A methionine at the very start of the target chain, a bacterial malate dehydrogenase, touched both helices of this 81-residue minibinder. All structures and binding effects here were predicted by computation, not measured in a lab.

Target: MAGILDTARFRSFLAEAAGVSVEDIQALVLGGHGDDMVPLLSCTTVSGIPISHFVDDQKLDAIVQRTRGGGGEIVALLKTGSAFYAPGAAVAQMVEAIVRDKKRVLPCACLLEGEYGESGLFAGVPCVLGKGGVEKIIEVKLSDEEAELFKESCQHVRDNCAKLKY

Starting binder: GDHDDEKEEELEEIKERAKNVINQNAKHMVIQILAEEEDDGDGDDDDDDEEEELKELAKEMLKVFSKAADEAIDIVFEEEQ

Binder helix 1 ran from the target's Lys131 loop past Met1 and Phe122 to Asn160, while helix 2 followed the target helix from Pro87 to Arg100. Each round mutated the parent, meaning the best binder so far.

## Round 1: His28Phe, Val76Thr

His28 touched target Ala109 and Val157 and hydrogen-bonded to the Phe122 backbone; Val76 met target Glu96, Val99 and Arg100. The pair rendered the binder more potent in the prediction and was carried forward. Phe28 gave up the hydrogen bond but nestled among target Ala2, Ala109, Phe122, Ala123 and Val157, while Thr76 kept Val99 and Arg100. That nonpolar pocket plausibly suited a phenyl ring, though neither mutation was tested alone.

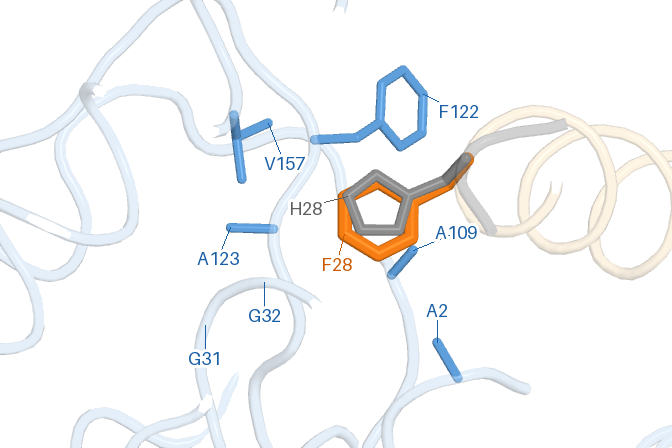
His28Phe (old side chain gray, new orange) among target Ala109, Phe122 and Val157 (blue). Dashes in these pictures mark polar contacts in a single prediction; the text goes by what most predictions agree on, which may be fewer bonds.

## Round 2: Glu10Trp, Asn25Leu

Glu10 formed a salt bridge with target Lys131, and Asn25 hydrogen-bonded to the backbones of target Met1 and Ala109. What this variant did to predicted binding was reduce it sharply, so the parent stayed. The binder could not be placed reliably. Neither new side chain could reproduce those polar links, a likely cause.

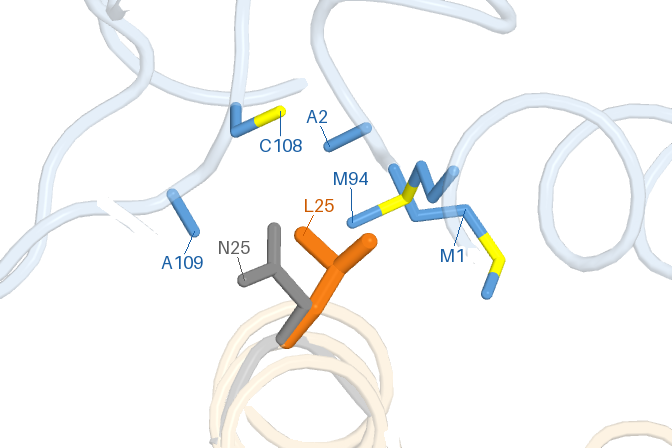
Asn25Leu beside target Met1, Met94 and Ala109.

## Round 3: Ile33Asn, Val64Gln

Ile33 rested against target Val75, while Val64 had no consistent partner. The change was neutral for modelled binding and was not kept. Asn33 still met target Val75 and Gln64 reached target Phe84, suggesting that both positions tolerated polar groups.

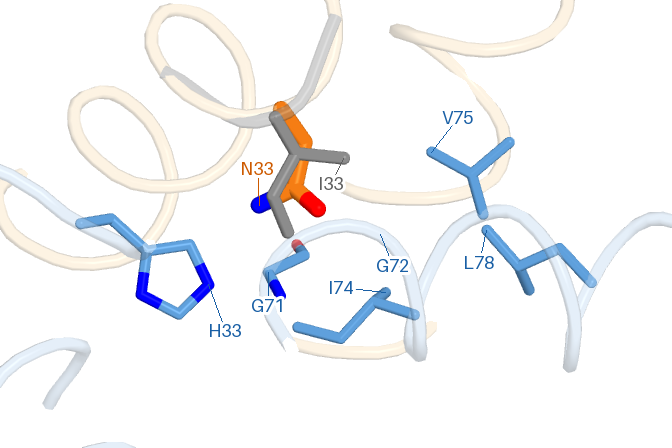
Ile33Asn near target Ile74, Val75 and Leu78.

## Round 4: Arg17Asn, Ile31Met

Arg17 hydrogen-bonded to the target's Lys131 backbone, and Ile31 touched target Asn160, Cys161 and Tyr166. The mutations left predicted potency about the same, and the parent stood. Asn17 preserved the backbone bond, but Met31 retained only target Cys161, and binder Gln32 lost its bond to target Asn160. The contacts did not explain why those losses cost so little.

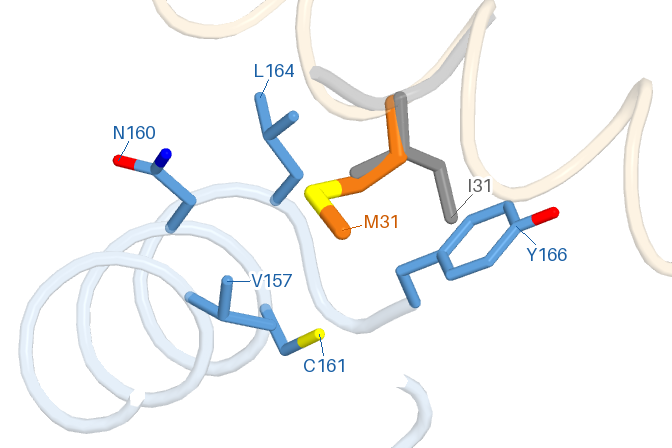
Ile31Met with target Asn160, Cys161 and Tyr166.

## Round 5: Gln32Met, Glu37Ile, Glu38Lys

Gln32 hydrogen-bonded to target Asn160, Glu37 touched target Val75, and Glu38 lay against target Lys163 and Leu164. The variant did essentially nothing to computed binding and was dropped. Met32 lay along target His33, Val157 and Asn160, perhaps compensating for the hydrogen bond with packing. Ile37 and Lys38 only grazed the target.

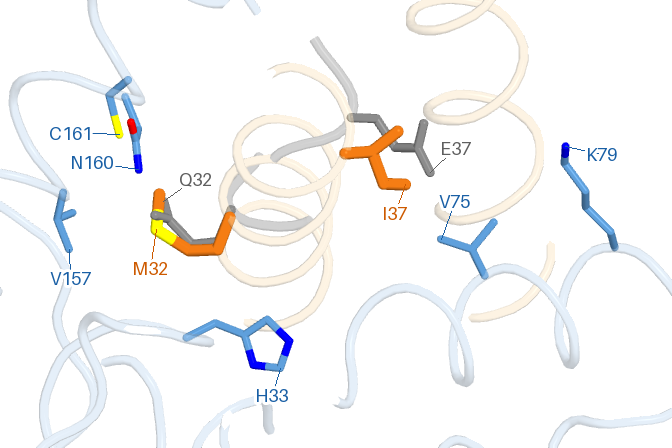
Gln32Met and Glu37Ile with target His33, Val75 and Asn160.

## Round 6: Ile14Gln, Glu80Tyr

Ile14 sat against target Ile98, Val99 and Lys131; Glu80 brushed target Arg100. The change hurt predicted binding and was discarded. Tyr80 leaned on target Arg100, but Gln14 kept only Lys131, whose salt bridge to binder Glu10 disappeared. Putting an amide over a hydrophobic patch may have been the cost.

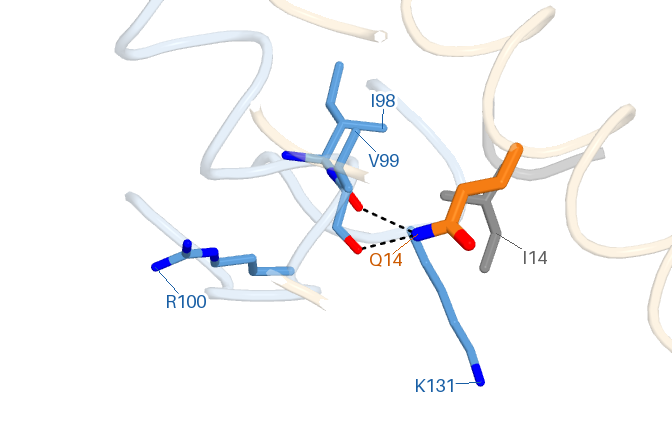
Ile14Gln beside target Ile98, Val99 and Lys131.

## Round 7: Glu37Gln, Lys55Glu

Glu37 contacted target Val75, and Lys55 skimmed target Tyr166. The binder was predicted to be neither more nor less potent, so the parent remained. Both replacements kept the same partners, implying that charge mattered little here.

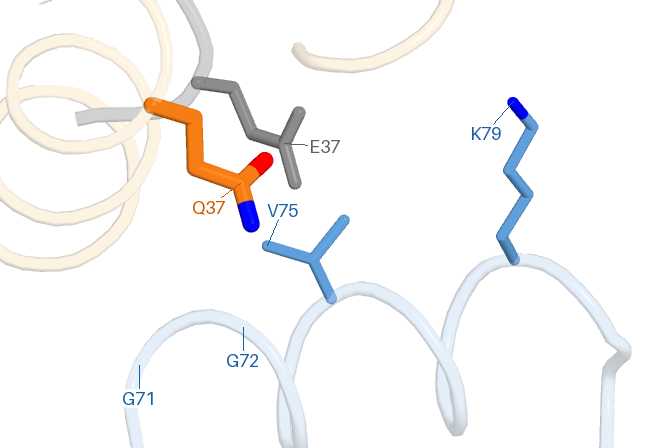
Glu37Gln near target Val75 and Lys79.

## Round 8: Ala35His, Glu38Val, Phe65Trp

Ala35 touched target Asn160 and Leu164, Glu38 met target Lys163 and Leu164, and Phe65 covered target Met1, Pro87 and Val91. The effect on modelled binding was to reduce it, and the variant was dropped. His35 gained a bond to the target's Asn160 backbone, but Val38 lost steady contact and Trp65 lost target Val91. The larger indole may have fitted poorly, although any of the three could have contributed.

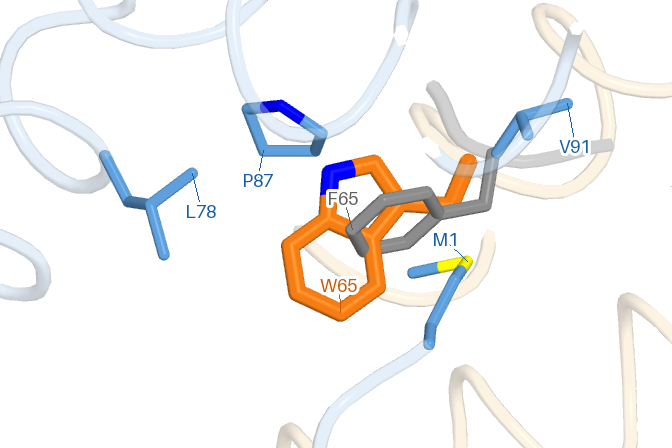
Phe65Trp with target Met1, Pro87 and Val91.

## Round 9: Met29Tyr, Glu37Ile, Ala68Met

Met29 touched target Ala2, Glu37 met target Val75, and Ala68 scarcely reached target Val91. The change helped predicted binding and became the parent. Tyr29 contacted target Met1, Ala2, Leu5 and His33 and hydrogen-bonded to Glu73. Ile37 settled against target Ile74, and Met68 reached target Phe84 and Gly88. Broader nonpolar burial plus the tyrosine hydroxyl's bond probably contributed, but the credit could not be divided.

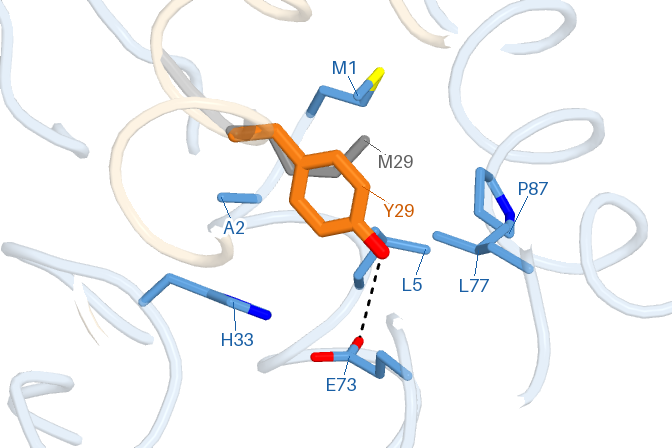
Met29Tyr among target Met1, Leu5, His33 and Glu73.

## Round 10: Val21Leu, Phe28Pro

Val21 touched target Ile98, Gly133 and Val134, while Phe28 filled the pocket beside target Phe122. The pair made the binder less potent in the model and was rejected. Leu21 reached target Met94 and Leu129, but Pro28 only grazed target Ala109 and Phe122. Proline probably left the pocket empty and, lacking a backbone NH, strained the helix.

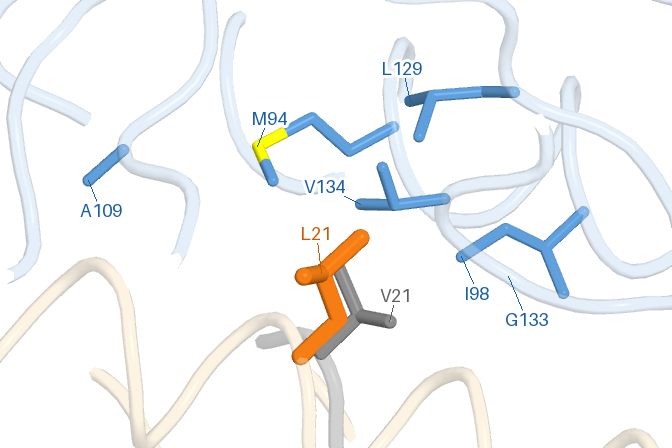
Val21Leu among target Met94, Ile98, Leu129 and Val134.

## Round 11: Arg17Lys, Asn25Ile, Phe28Tyr

Arg17 and Asn25 both hydrogen-bonded to target backbone, and Phe28 occupied its nonpolar pocket. What this variant did to computed binding was reduce it greatly; the parent stayed. Lys17 and Ile25 remained in contact but lost those bonds, and Tyr28 kept only target Phe122. As in round 2, a large drop accompanied a hydrophobic replacement of Asn25, suggesting that its amide mattered, though a hydroxyl in the pocket could also have hurt.

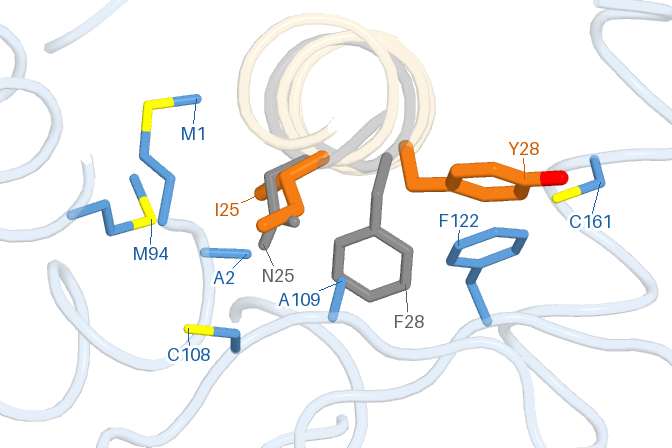
Phe28Tyr and Asn25Ile with target Met1, Ala109 and Phe122.

## Round 12: Gln24Asn, Ala26Met, Gln32Ser

Gln24 lay against target Phe122, Ala26 brushed target Met1, and Gln32 spanned target His33 and Asn160. The change hurt expected binding and was not kept. Asn24 and Met26 retained their partners, but Ser32, probably too short, lost the bond to target Asn160. Binder Phe65 also slipped off target Met1, so the cause remained uncertain.

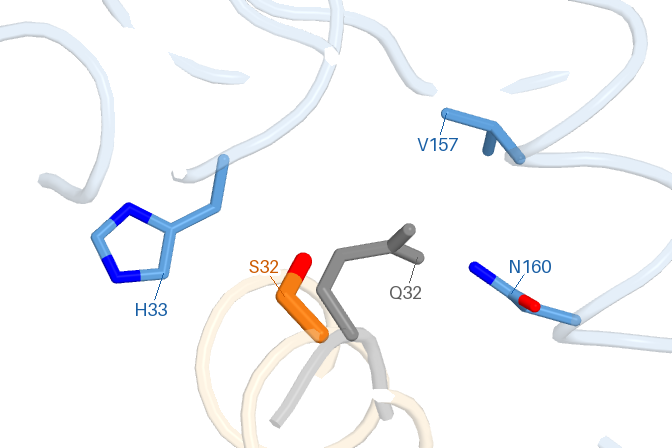
Gln32Ser with target His33, Val157 and Asn160.

## Round 13: Arg17Asn, Glu80Leu

Arg17 bonded to the target's Lys131 backbone and touched Gly132; in this parent, Glu80 formed a salt bridge with target Arg100. The mutations raised predicted potency and were carried forward. Asn17 preserved the loop contacts, Leu80 lay against target Val99 and Arg100, and binder Ile14 regained target Val99. Nonpolar packing may have outweighed an exposed salt bridge, though neither mutation was isolated.

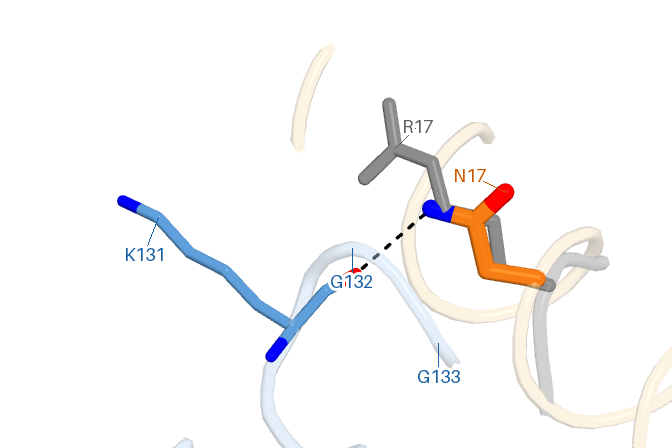
Arg17Asn beside target Lys131, Gly132 and Gly133.

## Round 14: Lys27Arg, Gln32Met

Lys27 rested on target Tyr166, and Gln32 hydrogen-bonded to target Asn160. The variant did essentially nothing to modelled binding, so the parent stood. Arg27 kept its partner, and Met32 again appeared to trade the bond evenly for packing against target Val157 and Asn160.

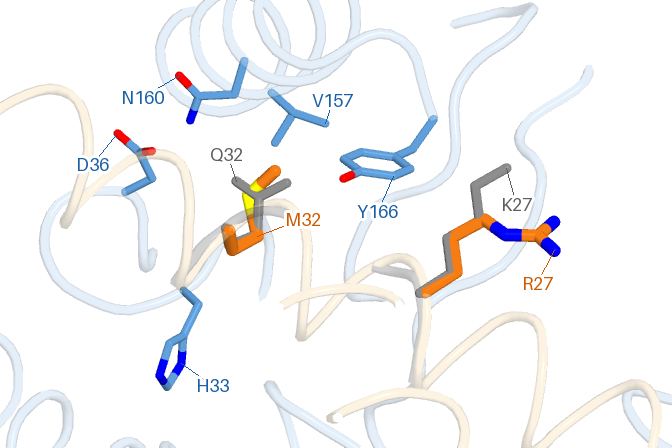
Gln32Met and Lys27Arg with target His33, Asn160 and Tyr166.

## Round 15: Leu34Pro, Lys55Val

Leu34 and Lys55 made glancing contact with target Leu164 and Tyr166, respectively. The change hurt computed binding and was discarded. Pro34 had no stable partner, and Val55 only skimmed target Leu164. Nearby, binder Gln32, Ile37 and Asp39 lost their respective links to target Asn160, Ile74 and Lys163, consistent with proline distorting helix 1.

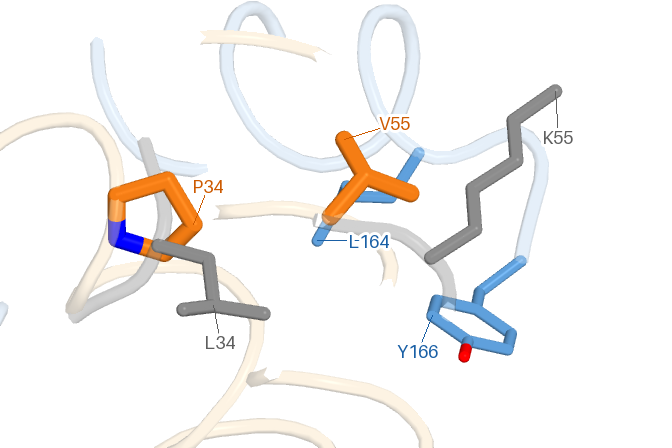
Lys55Val and Leu34Pro near target Leu164 and Tyr166.

## Round 16: Ile22Leu, Ile33Asn, Val64Gln

Ile22 sat against target Val91, Met94 and Val95, Ile33 against target Ile74, and Val64 against target Phe84. These mutations left predicted potency about level and were not adopted. Leu22 covered the same patch, as might be expected of an isomer. Asn33 hydrogen-bonded to target His33, perhaps offsetting Gln64's loss of contact.

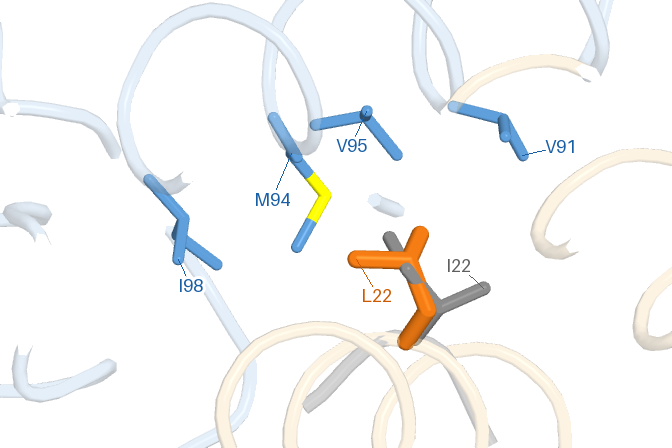
Ile22Leu against target Val91, Met94 and Val95.

## Round 17: Val21Leu, Glu36Arg

Val21 touched target Ile98, Gly133 and Val134, while Glu36 sat near the like-charged target Asp35. The effect on expected binding was essentially nil, and the parent remained. Leu21 repeated its round 10 contacts, pointing to Phe28Pro as the likelier problem there. Arg36 removed the repulsion but only brushed the target.

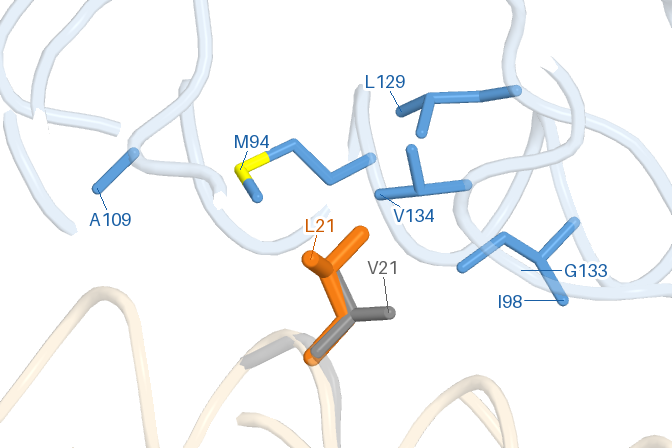
Val21Leu with target Met94, Ile98, Leu129 and Val134.

## Round 18: Leu34Met, Glu60Lys

Leu34 grazed target Leu164, and Glu60 had no lasting contact. The change was neutral for predicted binding and was not kept. Met34 met target Leu164 more fully while Lys60 stayed unengaged, probably too peripheral a difference to matter.

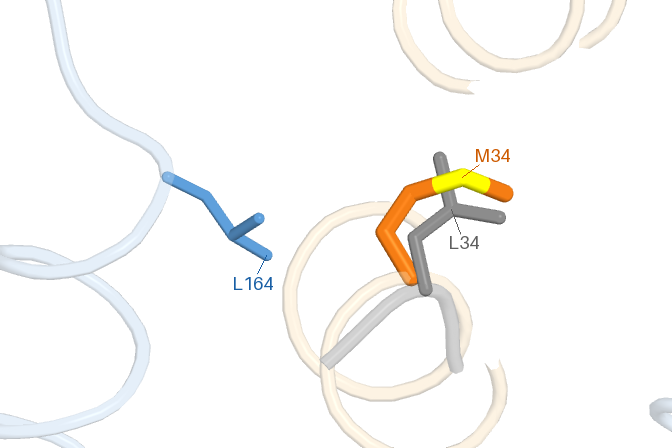
Leu34Met beside target Leu164.

## What the target wanted

The best design came from round 13 and was predicted to bind far better than the start. It carried Arg17Asn, His28Phe, Met29Tyr, Glu37Ile, Ala68Met, Val76Thr and Glu80Leu.

Final binder: GDHDDEKEEELEEIKENAKNVINQNAKFYVIQILAEIEDDGDGDDDDDDEEEELKELAKEMLKVFSKMADEAIDITFEELQ

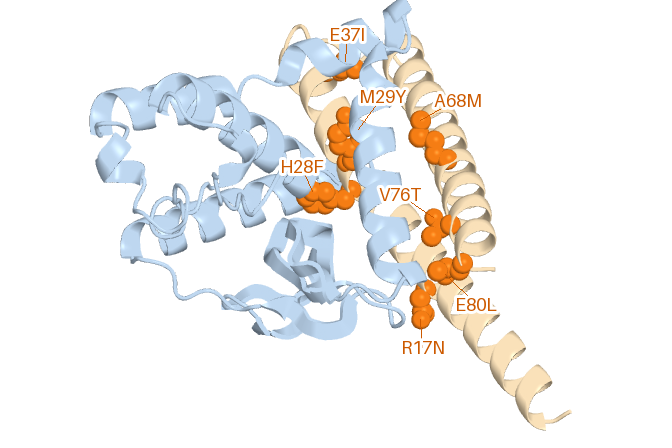
The final complex, with the target pale blue, the binder pale orange and the mutated side chains as orange spheres.

Since mutations always came in groups, the preferences at single positions were inferences. The predictions favored a helix 1 core of Asn25 bonding to target backbone, Phe28 filling the nonpolar pocket, and Tyr29 reaching target Glu73. Around it, they favored aliphatic side chains at binder positions 14, 21 and 22, a hydrogen-bond donor at 17, and the reach of glutamine or methionine at 32. On helix 2, they favored hydrophobic Phe65, Met68 and Leu80 along the target surface from Phe84 to Arg100.

They disfavored variants with proline in helix 1, a hydrophobic residue at binder position 25, a polar one at 14 or a short one at 32. Charge reversals at the rim brought no predicted gain.